Designing a nanobody against an Xre/MbcA/ParS-like antitoxin domain

The target is an antitoxin Xre/MbcA/ParS-like toxin-binding domain-containing protein from Gammaproteobacteria.

Target sequence: MQTNTLTEDPNRFQEHHSGASVDDDRRCFDIAVRMLDFWGFNDQEKAKVLGDISVSTFRRYKRGEMKRRLTADCRTRISLILGIYKALRIIFVQDMHHAKWVNNPNKRLNELSPKAVMVMGSMINLYDIRRYLDAVRN

Starting nanobody binder, numbered sequentially along the chain: EVKLVESGGGLVQPGGSLRLSCAASGSISSFLAVGWYRQTPGKQRDLVADILGEDRASYGDSVKGRFTISRDNTKNTVYLQMNSLKPEDTAVYYCYGYDFSGTWYWGQGTQVTVSS

Every structure and effect on binding described here comes from computation, not experiment.

1. The binder's Leu52 (CDR2) rests against target Arg34 and Met35, and its Trp104 (CDR3) against Arg27, Cys28 and Ile31. Do methionine in place of Leu52 and valine in place of Trp104 weaken or strengthen the association? Prediction: they weaken it greatly, so the starting design remains the current lead. The binder shifts, Met52 trades Met35 for Ile31, and Val104 only grazes Asp24 and Arg27. Losing the large ring may matter, but the changes are not separated.

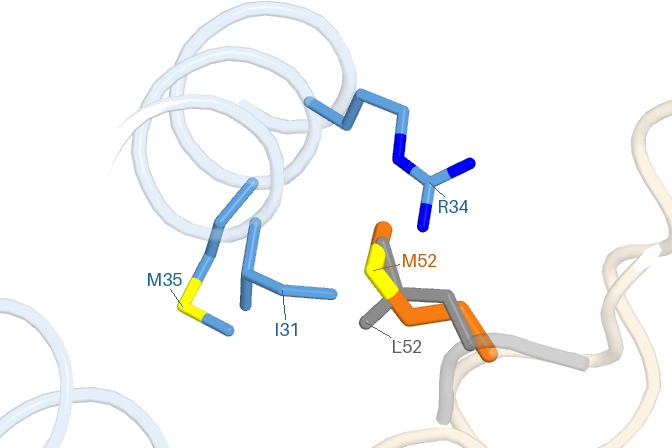
Methionine in place of Leu52 near target Ile31, Arg34 and Met35, with the old side chain gray, the new one orange and target residues blue. Dashes in these pictures mark polar contacts in a single prediction; only those that persist from model to model count as bonds in the text.

2. In CDR3, Phe100 lies against target Tyr85 and Lys86, while Trp104 covers Arg27, Cys28 and Ile31. How do tyrosine in place of Phe100 and phenylalanine in place of Trp104 change affinity? Prediction: they probably raise it, and this becomes the current lead. In a shifted pose, both rings keep their predecessors' partners, and Phe104 adds Asp24. Neither change can be credited alone.

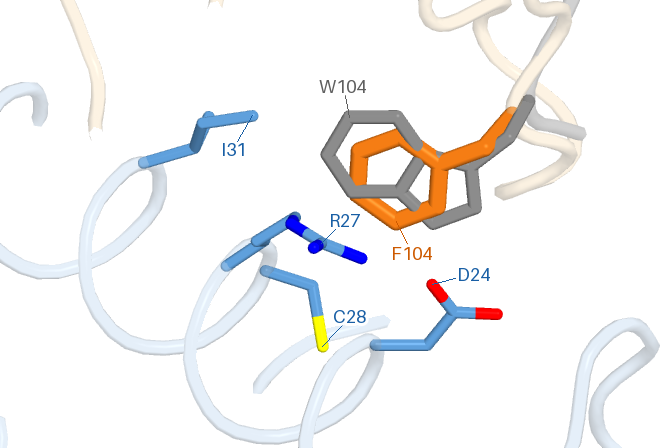
Phenylalanine in place of Trp104, with target Asp24, Arg27, Cys28 and Ile31.

3. Thr103 in CDR3 just brushes target Ser18. Does the binder bind better with arginine in place of Thr103? Prediction: no, about the same, and threonine stays. Arg103 finds no lasting partner, suggesting a peripheral position. The binder's Leu32 loses contact with target Leu82, at little apparent cost.

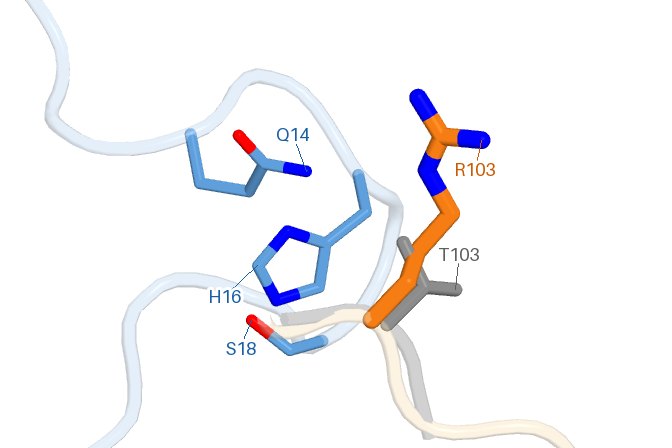
Arginine in place of Thr103, with target Gln14, His16 and Ser18.

4. In CDR2, Asp50 forms a salt bridge with target Arg34, and Gly53 lightly touches Tyr85, Arg89 and Asp95. Do threonine in place of Asp50 and aspartate in place of Gly53 enhance binding? Prediction: no, they reduce it sharply, and both are dropped. The binder cannot be placed reliably. Either the lost charge pair or crowding where glycine sat could be responsible.

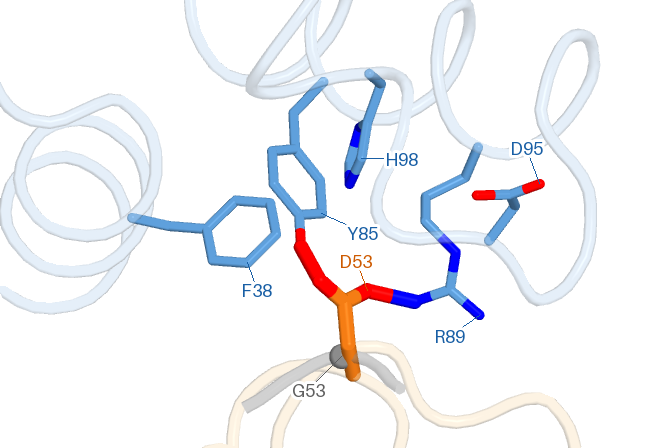
Aspartate in place of Gly53, with target Phe38, Tyr85, Arg89, Asp95 and His98.

5. The current lead still pairs Asp50 with target Arg34. With lysine in place of Asp50, does it bind less or more avidly? Prediction: far less avidly, so aspartate stays. No dependable binding arrangement emerges, plausibly because a positive side chain now faces the positive arginine.

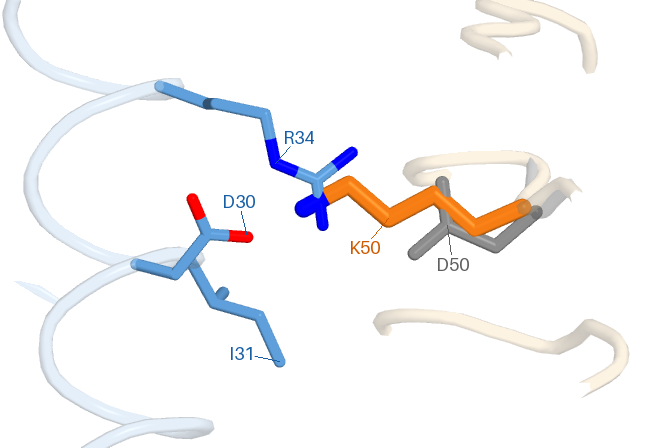
Lysine in place of Asp50, laid onto the earlier design's pose, with target Asp30, Ile31 and Arg34.

6. The binder's Phe104 spans target Asp24, Arg27, Cys28 and Ile31. Does isoleucine in place of Phe104 weaken or strengthen the association? Prediction: it weakens it greatly and is discarded. The binder moves, and Ile104 reaches only Asp24 and Arg27. Like valine earlier, it misses Cys28 and Ile31, suggesting that this helix surface needs a broad ring.

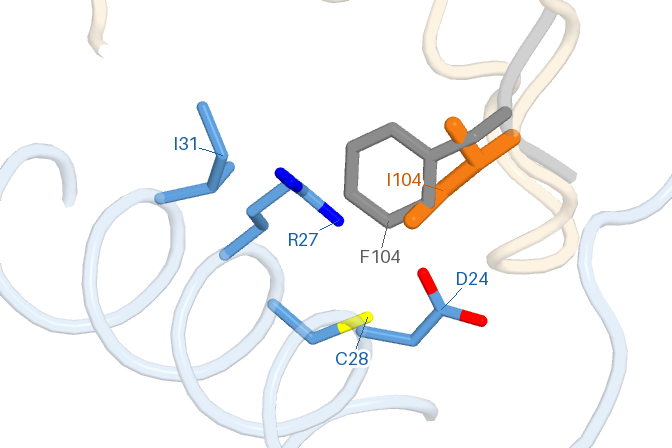
Isoleucine in place of Phe104, with target Asp24, Arg27, Cys28 and Ile31.

7. Consider again the salt bridge from the binder's Asp50 to target Arg34. How does glutamate in place of Asp50 change affinity? Prediction: it probably lowers it a great deal, and the current lead stands. The bridge survives and the binder's Tyr100 gains a hydrogen bond to target Arg89, but the pose shifts. The extra carbon may displace the binder, so length seems to matter alongside charge.

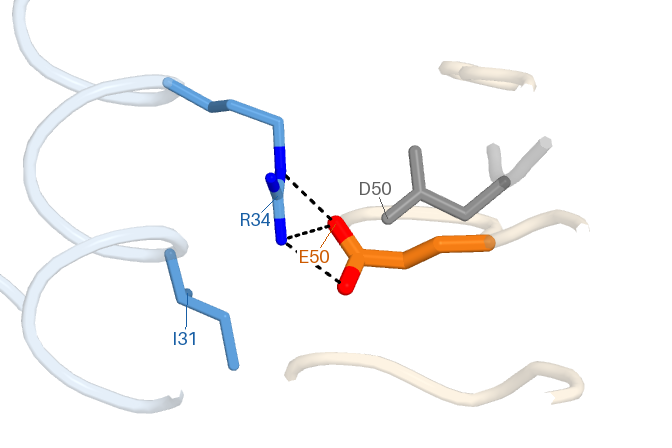
Glutamate in place of Asp50, with target Ile31 and Arg34.

8. Tyr98 in CDR3 sits against target Cys28, Ile31 and Leu82. Does the binder bind better with arginine in place of Tyr98? Prediction: no, much worse, so tyrosine stays. The position of the binder becomes uncertain. A charged side chain probably suits this nonpolar patch poorly.

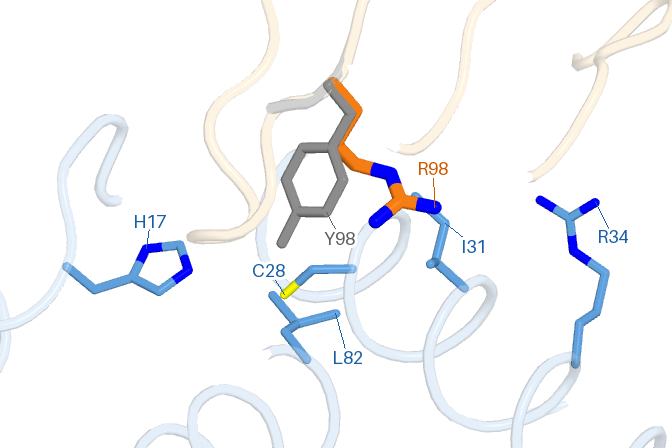
Arginine in place of Tyr98, laid onto the earlier design's pose, with target His17, Cys28, Ile31, Arg34 and Leu82.

9. The binder's Tyr100 leans on target Tyr85 and Lys86. Does tryptophan in place of Tyr100 enhance binding? Prediction: no, it reduces binding and is set aside. Trp100 keeps both partners and also reaches Arg89, so the contacts do not explain the decline.

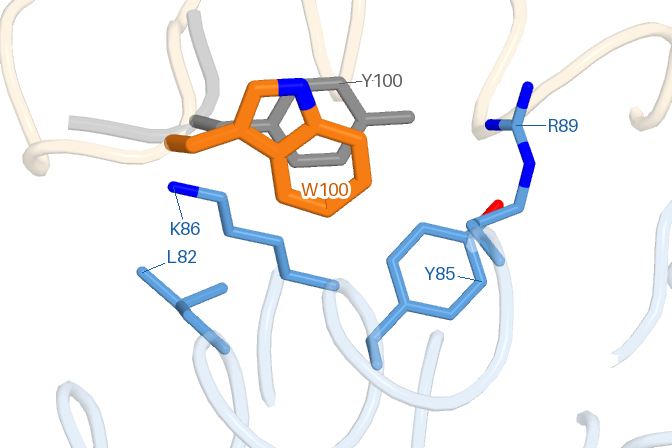
Tryptophan in place of Tyr100, with target Leu82, Tyr85, Lys86 and Arg89.

10. Tyr100 thus remains against target Tyr85 and Lys86. With glutamine in place of Tyr100, does the binder bind less or more avidly than the current lead? Prediction: far less avidly, and tyrosine is retained. Gln100 touches and hydrogen-bonds to Lys86 but loses Tyr85, while the binder shifts and its Leu32 leaves target Met35. A hydrogen bond apparently cannot replace the ring's packing.

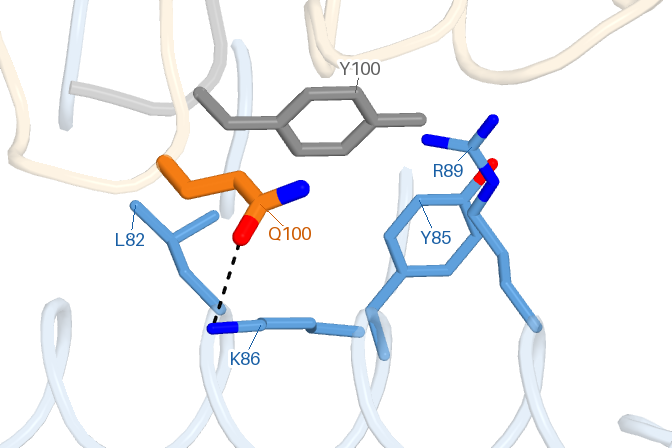
Glutamine in place of Tyr100, with target Leu82, Tyr85, Lys86 and Arg89.

11. Tyr96, at the base of CDR3, makes only glancing contact with target Arg34. Does phenylalanine in place of Tyr96 weaken or strengthen the association? Prediction: it weakens it greatly and is not kept. Phe96 has no consistent target contact. Only a hydroxyl is removed, and the contacts leave so large an effect unexplained.

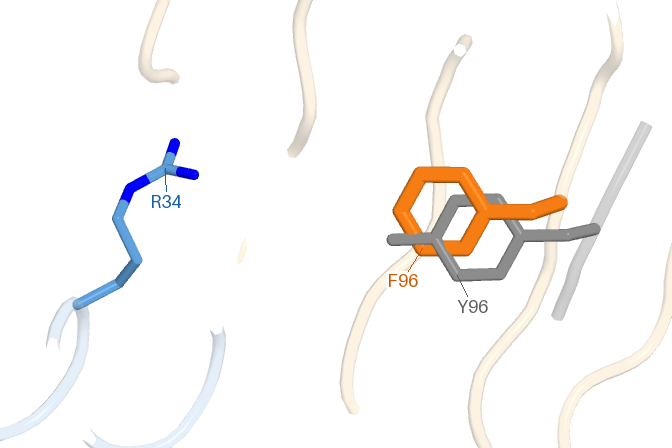
Phenylalanine in place of Tyr96, with target Arg34.

12. Ser58 in CDR2 hydrogen-bonds to target Arg34, and Tyr98 covers Cys28, Ile31 and Leu82. How do alanine in place of Ser58 and asparagine in place of Tyr98 change affinity? Prediction: they probably lower it, and the current lead holds. Ala58 cannot make the hydrogen bond, and Asn98 retains only Ile31. That target residue also loses the binder's Phe104 but gains its Leu32. Either change could account for the decline.

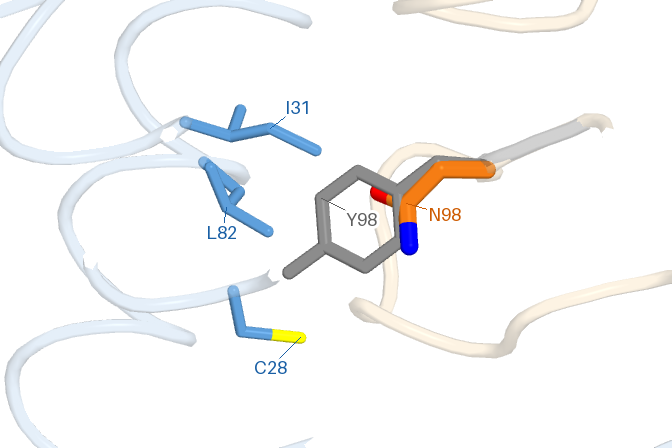
Asparagine in place of Tyr98, with the old binder laid onto the new pose, beside target Cys28, Ile31 and Leu82.

13. Glu54 in CDR2 lies near target Asp95, another negative charge. Does the binder bind better with arginine in place of Glu54? Prediction: yes, better, making this the current lead. Arg54 forms a salt bridge and a backbone hydrogen bond with Asp95, and bonds to the backbone of Val93. The binder's Tyr100 also hydrogen-bonds to target Arg89. In this design, these gains seem to outweigh Arg54's closeness to the positive Arg89.

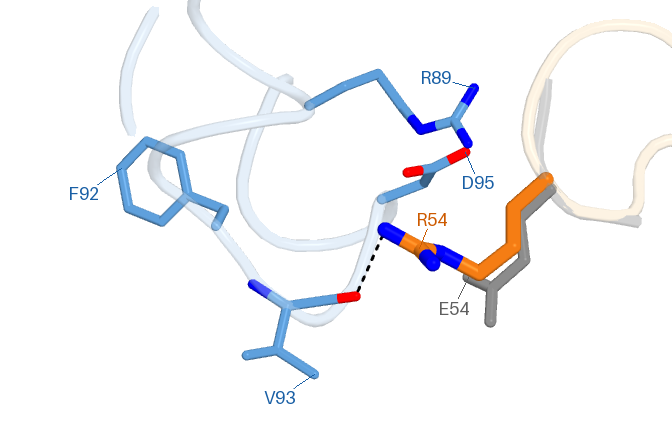
Arginine in place of Glu54, with the old binder laid onto the new pose, beside target Arg89, Phe92, Val93 and Asp95.

14. Gly102 in CDR3 scarcely meets target Leu82. Does methionine in place of Gly102 enhance binding? Prediction: yes, it enhances binding and joins the current lead. Met102 nestles against Cys28, Arg75, Ile78 and Ser79, probably filling space that glycine left empty. The binder's Tyr100 now also reaches target Leu82, while its Arg54 rests on Arg89 and gains a backbone hydrogen bond to Tyr85.

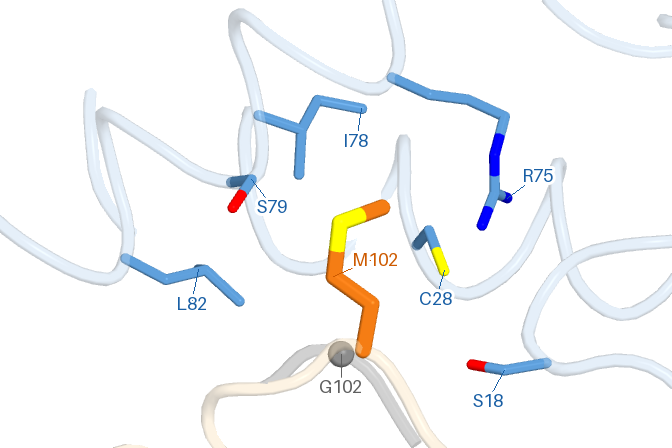
Methionine in place of Gly102, with target Ser18, Cys28, Arg75, Ile78, Ser79 and Leu82.

15. In CDR2, Asp55 has no regular target partner, and Arg56 lies against target Phe38. With asparagine in place of both Asp55 and Arg56, does the binder bind less or more avidly? Prediction: about equally avidly, so the current lead is unchanged. Asn55 stays free, Asn56 skims Arg34 and Phe38, and Arg54 loses its bond to target Tyr85. These contacts appear to contribute little.

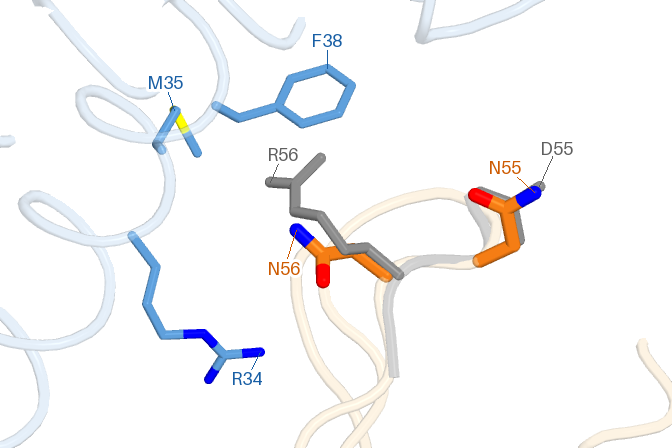
Asparagine in place of Asp55 and Arg56, with target Arg34, Met35 and Phe38.

16. The binder's Arg54 pairs with target Asp95, rests on Arg89 and makes backbone-mediated hydrogen bonds from Tyr85 to Asp95. Does glutamate in place of Arg54 weaken or strengthen the association? Prediction: it does neither appreciably, and arginine stays. Glu54 forms a salt bridge with Arg89, and the binder's Arg56 takes over Asp95. The binder's Leu52 leaves target Arg34, and its Arg71 no longer sits near Arg89. With Met102 present, either charge at position 54 seems able to find a partner.

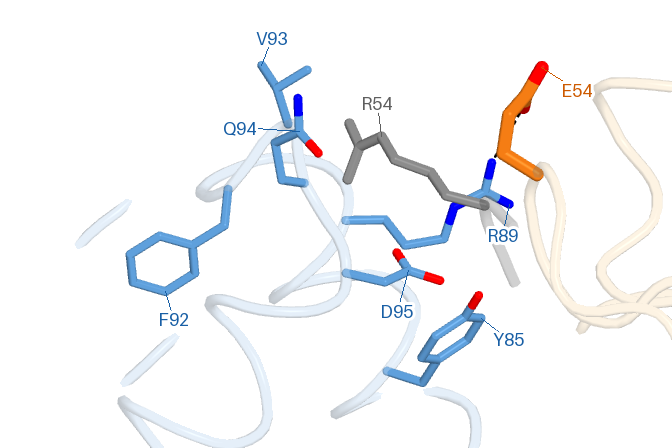
Glutamate in place of Arg54, with target Tyr85, Arg89, Phe92, Val93, Gln94 and Asp95.

The best design is that of step 14. It carries Arg54, Tyr100, Met102 and Phe104, and is predicted to bind far better than the starting nanobody, with a confidently modelled interface.

Final sequence: EVKLVESGGGLVQPGGSLRLSCAASGSISSFLAVGWYRQTPGKQRDLVADILGRDRASYGDSVKGRFTISRDNTKNTVYLQMNSLKPEDTAVYYCYGYDYSMTFYWGQGTQVTVSS

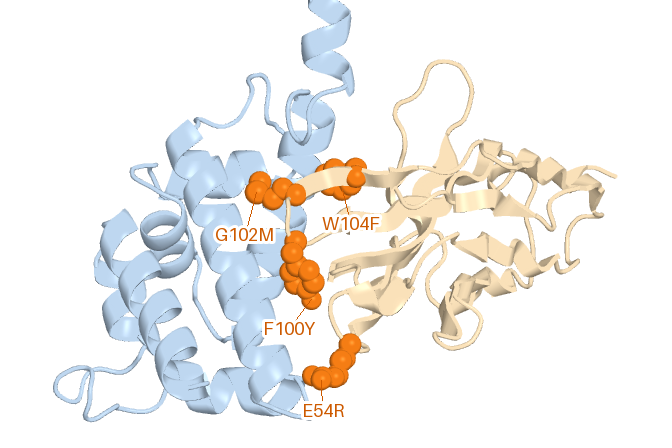
The final complex, with the target pale blue, the binder pale orange and side chains that differ from the start as orange spheres.

The predictions favor a binder that covers the target's helices with CDR3 rings: Tyr98 on Cys28, Ile31 and Leu82, Tyr100 on Tyr85 and Lys86, and Phe104 across Asp24 to Ile31. They also favor methionine at binder position 102, reaching toward target Ile78. In CDR2, they favor the short, negative Asp50 opposite target Arg34. Arginine at 54 suits target Asp95, though glutamate does about as well in the final setting, and binder positions 55, 56 and 103 tolerate the changes tried.

The predictions disfavor lengthening or reversing the charge of the binder's Asp50, putting arginine at 98, using tryptophan or glutamine at 100, replacing the ring at 104 with a branched aliphatic side chain, and removing the hydroxyl of Tyr96.